Engineer: How does the starting design, a nanobody, sit on this Rhodobacterales antitoxin Xre/MbcA/ParS-like toxin-binding domain-containing protein?

Target: MDDAERKIDEMTAELRARFENEFGDPAEMLAQPSLQPVLEALDPDYSELQKAAWLVAPCEDLDDEMPLRAVQKGEIDRVVLAAQQTRDITIG

Nanobody: QVQLQESGGGLVQPGGSLRLSCAASGSIRSLFAPGWYRQPPGKQREWVATIIARILINYADSVKGRFAISRDNAKNTVYLQMNDLKPEDTAVYYCNAVKNGVFSWGQGTQVTVSS

Computed backbone of the complex, before any changes:
């Protein structure tokens, strides 16, 4: 196994454990109806954990606000625009 | 597969600083687990630092407190700030990231720490 692959697997497991300890099950968070437009806008290659982590990390495109908090404040269109920035539309 | 290109390497005296850059061909917002690895002369490549999901950052024990990994989405670049450099930090430094389940490596940049 590539040294990068092994390290990334280890850190992914650590991220999931830390996320679950602080926020609970990622799948339960992502099931919230209010989040669905944001989840549809995110890069489709994001894993479940990647989507959940995106929601709770300060987002540069939202002036360092957490996307989840912005959604809770009713700013759904603003968060959708930020989520669209995760997509890689550059084709080689 | 994303294309990655490192820069910022060079010759520096012990105690000095360098900042390495890793430019990506696509948006780094789409990258998973960008990180830095290094290969010292005559040794196997070893892990240095990784960011996962913008919130989990880990460092190898040998660089903790001296190196800092960061990302700048506007410049589409991942950085490794290296401070208090030591001769044992001499290596070719590589960036690596995952896009769509595919691992990509840069070509490497040489860092030499010598009196």
């Amino acid at each position: 196994m590539d040294d990068a692959e092994r390290k990334i697997d280890e850190m992914t497991a650590e991220l999931r454990a830390r996320f679950e300890n602080e926020f609970g099950d990622p799948a339960e968070m992502l099931a919230q109806p209010s989040l669905q437009p944001v989840l549809e806008a995110l890069d489709p290659d994001y894993s479940e954990l990647q989507k959940a982590a995106w929601l709770v990390a300060p987002c540069e495109d939202l002036d360092d606000e957490m996307p989840l908090r912005a959604v809770q404040k009713g700013e759904i269109d603003r968060v959708v625009l930020a989520a669209q920035q995760t997509r890689d539309i550059t084709i080689g | 597969q994303v294309q990655l290109q490192e820069s910022g390497g060079g010759l520096v005296q012990p105690g000095g600083s360098l900042r390495l850059s890793c430019a990506a061909s696509g948006s780094i917002r789409s990258l998973f687990a960008p990180g830095w690895y290094r290969q010292p002369p005559g040794k196997q490549r070893e892990w240095v630092a990784t960011i996962i999901a913008r919130i989990l950052i880990n460092y190898a024990d040998s660089v903790k407190g001296r190196f800092a990994i960061s990302r700048d989405n506007a410049k589409n670049t991942v950085y490794l700030q290296m401070n208090d450099l030591k001769p044992e930090d001499t290596a070719v430094y590589y960036c690596n990231a995952v896009k769509n389940g595919v691992f990509s490596w840069g070509q490497g940049t040489q860092v030499t720490v010598s009196s």

Analyst: Its CDR2, F103 and nearby framework lie along the target's first helix, covering A4, I8, M11 and L15. Binder R29 and R45 pair with target acids, while binder R54 reaches the loop around target P58. Numbering is sequential along each chain, not an antibody scheme. All structures and outcomes here are computed, with no experimental check.

Engineer: With the swaps I52L and N100G, is binding tightened or loosened?

Analyst: Tightened, the prediction says, so this becomes the incumbent. In CDR2, L52 still covers target M11 and T12 and adds L15, while G100 in CDR3 nearly lets go of target D45. Leucine may fit that greasy helix face better, but neither swap is isolated.

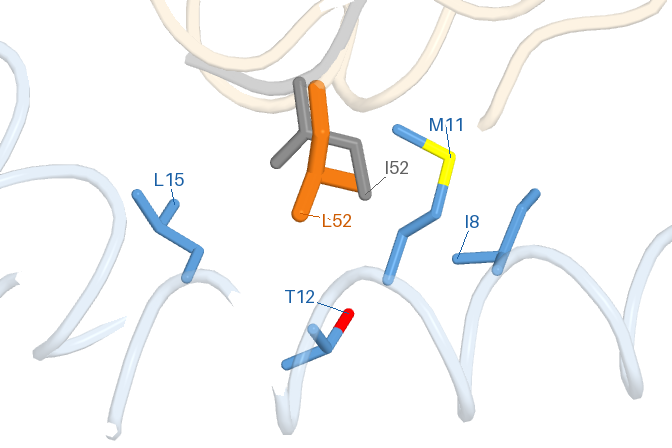
I52L beside target I8, M11, T12 and L15, with the old side chain gray, the new orange and the target blue. Only one of the repeated predictions is pictured each time, with dashes for its possible hydrogen bonds; a bond that most other predictions lack is treated as absent in the text.

Engineer: Up, down or flat: what does R54T do to binding?

Analyst: Sharply down, as modelled. The CDR2 arginine lies against target W54 and hydrogen-bonds to the backbone of target P58. Threonine, presumably too short, holds nothing steadily, and binder R45 also loses its salt bridge to target D3.

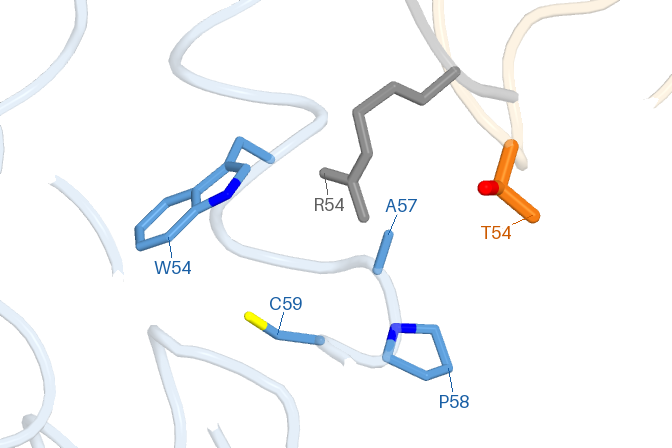
R54T with target W54, A57, P58 and C59.

Engineer: Is R29L with G100N affinity-enhancing, affinity-reducing or neutral?

Analyst: Affinity-reducing, by prediction. In CDR1, leucine keeps the backbone hydrogen bond to target Y46 but gives up the salt bridge to D61 and contact with T86. The restored N100 hydrogen-bonds to target D45. The lost charge pair is a plausible cause, though the swaps come together.

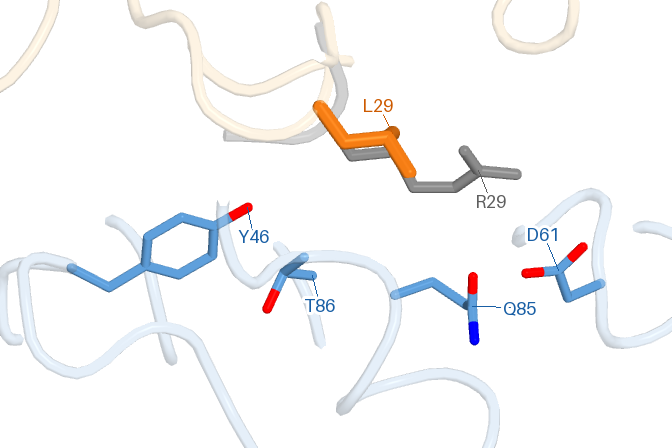
R29L with target Y46, D61, Q85 and T86.

Engineer: Which binds more tightly, L31H with F32H or the incumbent?

Analyst: The incumbent, by a wide computed margin. H31 gains contact with target Y46 and Q50, but H32 abandons phenylalanine's place against target I8 and Q50. The nanobody shifts, and its R29 leaves target Y46 and Q85. Polar rings may suit this stretch of CDR1 poorly.

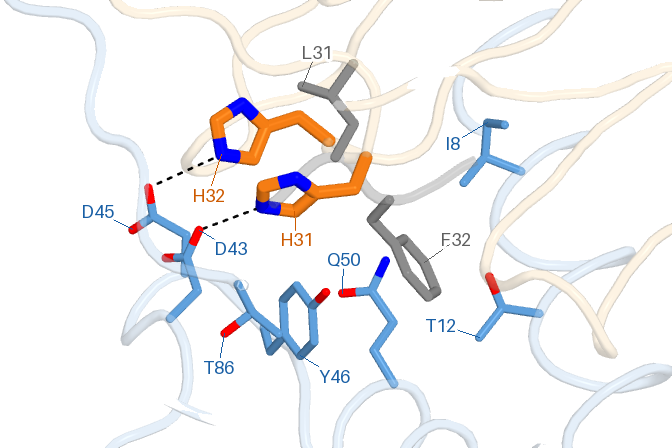
L31H and F32H near target I8, Y46 and Q50.

Engineer: Would you keep or drop F32L with G101K?

Analyst: Keep it as the new incumbent; predicted binding improves. L32 stays against target Q50 but leaves I8, and position 101 in CDR3 has no stable partner before or after. The contacts don't explain the gain.

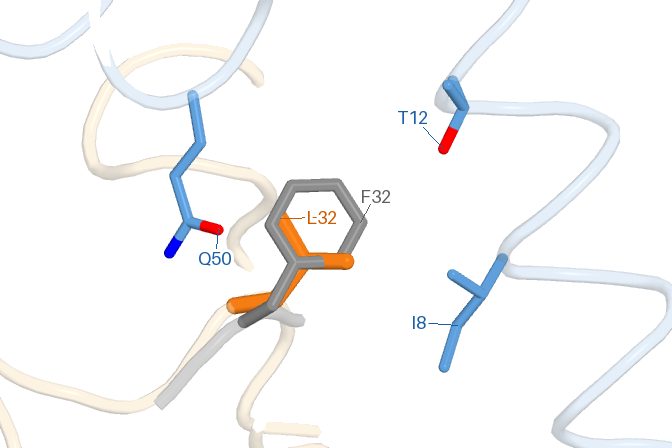
F32L with target I8, T12 and Q50.

Engineer: So if I introduce L52D and I55Y, does binding go down?

Analyst: Yes, the prediction drops steeply, with no reliable placement of the nanobody. Binder L52 covers target M11, T12 and L15, and binder I55 covers target L15, A53 and A57. Burying a charge there is probably costly, and tyrosine may be too large.

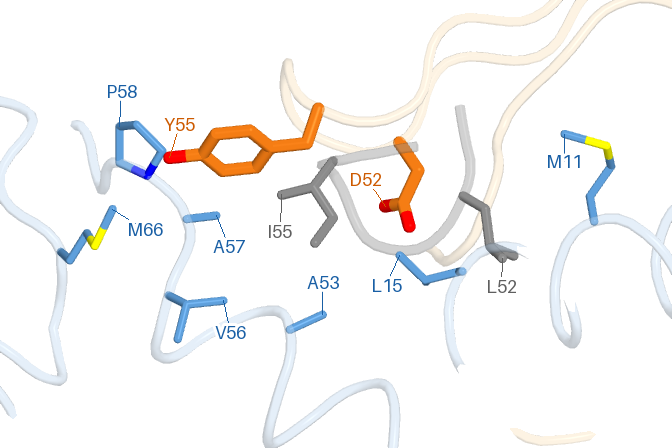
L52D and I55Y near target M11, L15, A53 and A57.

Engineer: Do L52I and N96G tighten or loosen it?

Analyst: They loosen it greatly in the model, leaving the docking uncertain. N96 in CDR3 only grazes target A4 and I8. Since the starting design docks with I52, I suspect glycine unsettles the base of CDR3, but that is inference.

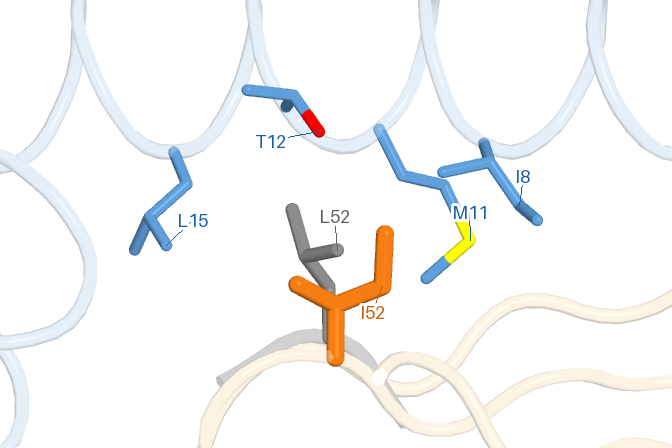
L52I with target I8, M11, T12 and L15.

Engineer: Up, down or flat for K99H?

Analyst: Far down, by prediction. This CDR3 lysine forms salt bridges with target D43 and D45. Histidine rests on target I89 and I91 instead. Shorter and mostly uncharged, it likely cannot satisfy that acidic loop.

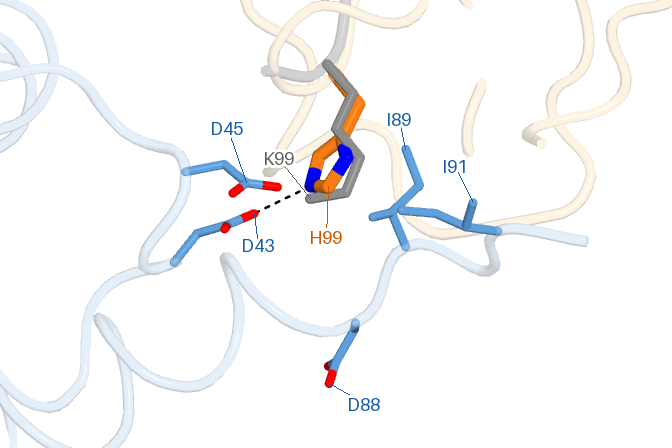
K99H with target D43, D45, D88, I89 and I91.

Engineer: How would you classify T50R with L56G?

Analyst: Strongly affinity-reducing in the model, which finds no trustworthy arrangement. In the incumbent, both CDR2 residues touch target M11, and L56 also covers E14 and L15. Arginine may crowd the methionine, while glycine strips away nonpolar cover.

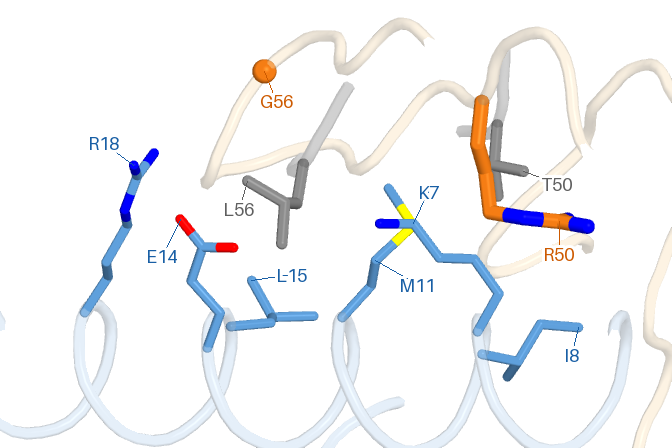
T50R and L56G along target K7, I8, M11, E14, L15 and R18.

Engineer: T50D with I55S, or the incumbent: which holds tighter?

Analyst: The incumbent is predicted to, by far; the variant has no dependable binding position. Aspartate would put charge beside target M11, and serine would uncover target L15, A53 and A57. Either could spoil the hydrophobic patch.

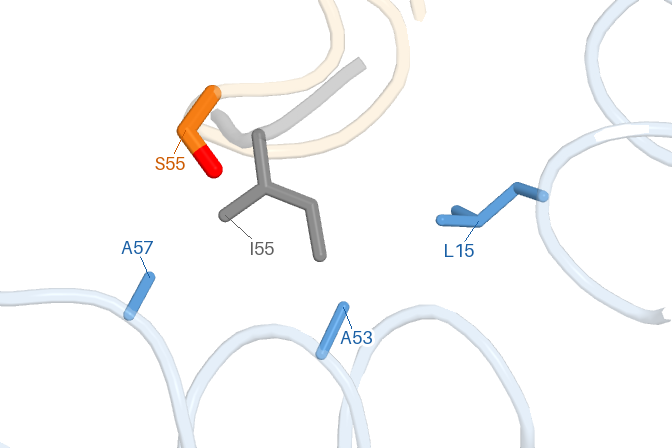
I55S, laid onto the earlier design's pose, with target L15, A53 and A57.

Engineer: Keep or drop F103Y?

Analyst: Drop it; modelled binding suffers badly. The CDR3 phenylalanine sits on target A4, E5 and I8. Tyrosine trades A4 for M1, the nanobody moves, and its L52 comes off target M11. There seems to be little room for the hydroxyl.

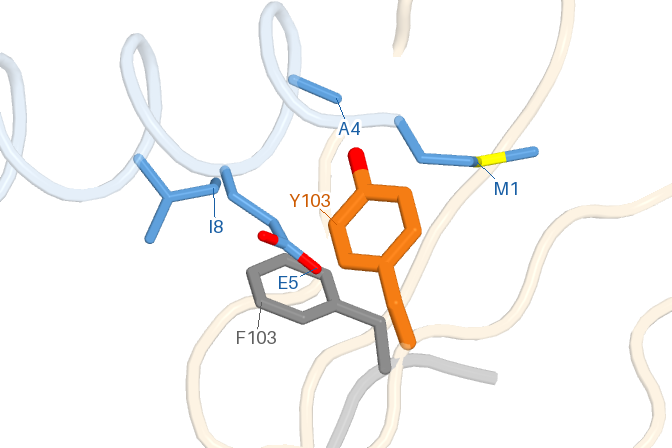
F103Y with target M1, A4, E5 and I8.

Engineer: If I introduce S30Y and A53W, does binding go down?

Analyst: Yes, it is expected to fall. Binder Y30 exchanges target D88 for D61, Q85 and T86. Binder position 53, previously at the edge of contact, now presses on target T12, L15, L49 and Q50. But binder R29 loses target Y46 and T86, and binder L32 loses Q50, so the added bulk apparently displaces existing contacts.

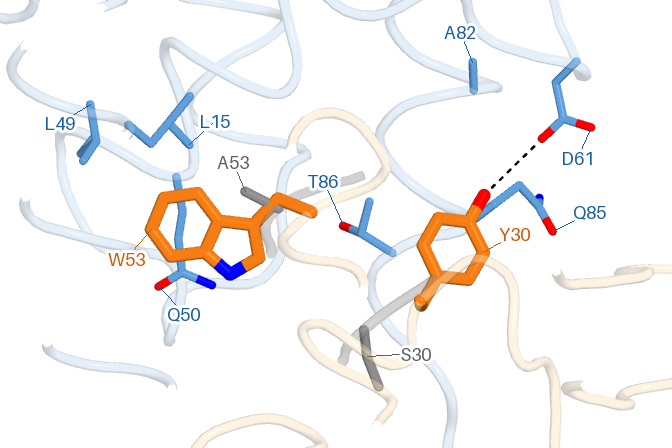
S30Y and A53W near target L15, L49, Q50, D61, Q85 and T86.

Engineer: Tightened or loosened with A33Y and F103Y?

Analyst: Much loosened, going by the prediction. In CDR1, Y33 adds target Q50 to alanine's contact with I8. Y103 keeps phenylalanine's partners, yet binder L52 leaves target M11 and T12. F103Y fares badly alone, so this step says little about A33Y.

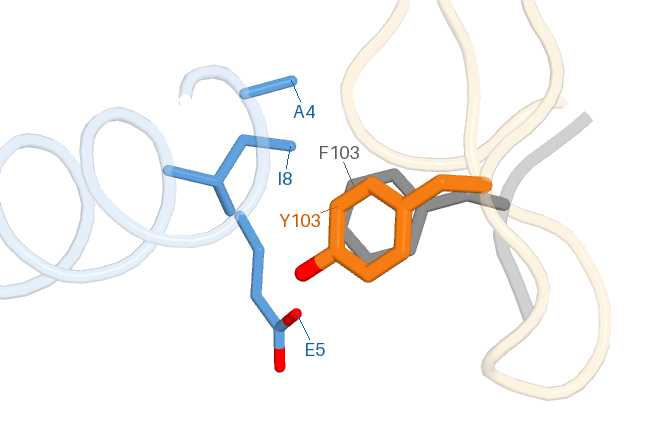
F103Y with target A4, E5 and I8.

Engineer: And R29A with L56I: up, down or flat?

Analyst: Well down, as computed. Alanine loses the arginine's whole hold on target Y46, D61, Q85 and T86. I56 keeps target L15 but swaps M11 and E14 for R18. Both variants lacking R29 fare worse, though each carries another swap.

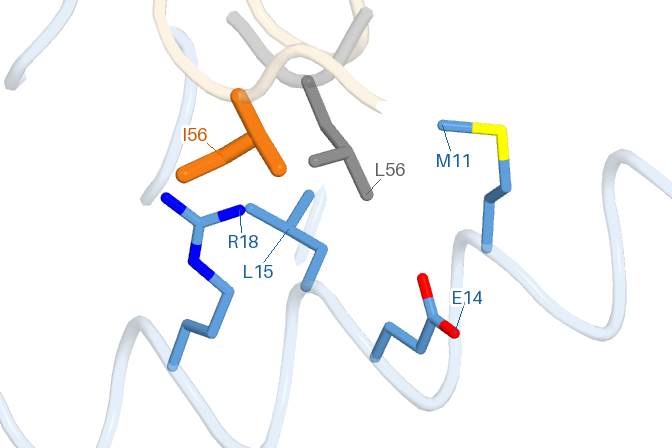
L56I with target M11, E14, L15 and R18.

Engineer: Is P34V enhancing, reducing or neutral?

Analyst: Predicted to be affinity-enhancing, making it the incumbent. Neither residue at this CDR1 position holds the target steadily. However, binder L31 gains a backbone hydrogen bond to target Q50, and binder L52 reaches target I8 as binder A33 leaves it. Replacing rigid proline may let the loop settle differently.

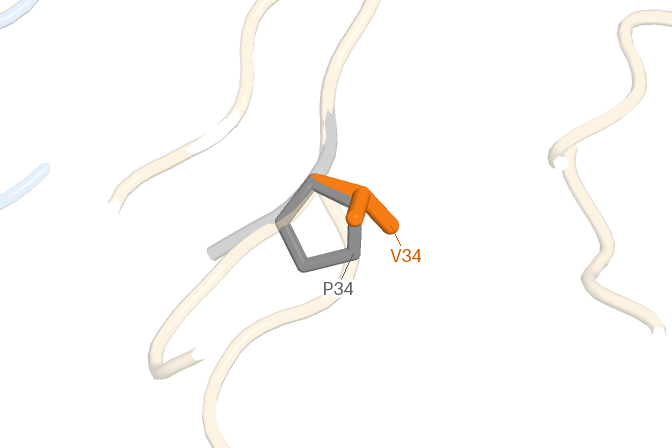
P34V, with no target residue close enough to be drawn.

Engineer: Which binds more tightly, L56F or the incumbent?

Analyst: Neither; the predictions look equivalent, so the incumbent stays. Phenylalanine adds target R18 to leucine's M11, E14 and L15, but binder L52 loses target I8, and binder I55 loses target L15 and A53. The changes may cancel.

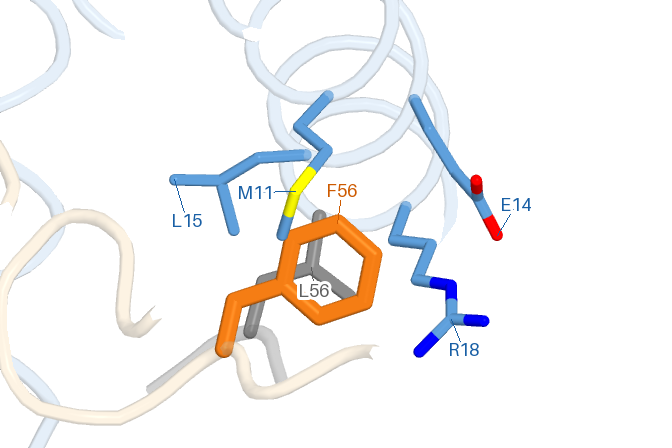
L56F with target M11, E14, L15 and R18.

Engineer: Which design comes out best overall?

Analyst: The one carrying F32L, P34V, I52L, N100G and G101K. Its predicted binding is far better than the start's, with a confidently modelled interface.

Final sequence: QVQLQESGGGLVQPGGSLRLSCAASGSIRSLLAVGWYRQPPGKQREWVATILARILINYADSVKGRFAISRDNAKNTVYLQMNDLKPEDTAVYYCNAVKGKVFSWGQGTQVTVSS

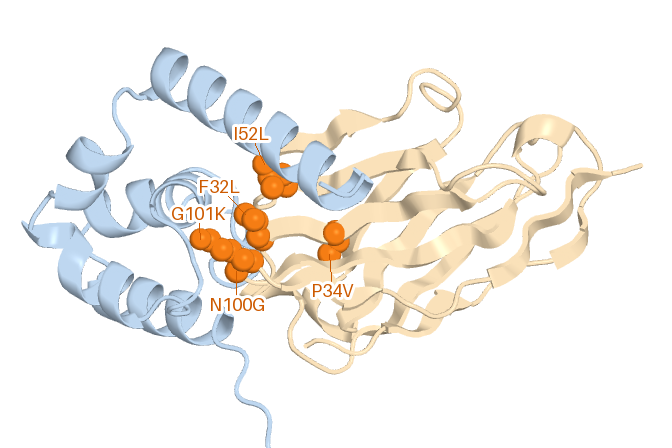
The final complex, target pale blue and binder pale orange, with side chains changed from the start as orange spheres.

Engineer: What does this target want from a binder?

Analyst: The predictions favor nonpolar cover along its first helix: binder F103 over target A4 and I8, and binder L52, I55 and leucine or phenylalanine at 56 around target M11 and L15, with a small, uncharged T50 alongside. They favor long, basic side chains around that patch: binder K99 for target D43 and D45, R54 for target W54 and the P58 backbone, and probably R29 for target D61. Behind the interface, they prefer valine to proline at binder 34.

The clearest swaps to avoid are R54T, K99H and F103Y. Paired swaps also argue, less directly, against charge at binder 50 or 52, shrinking 55 or 56, histidines at 31 and 32, glycine at 96, and bulky rings at 30 and 53.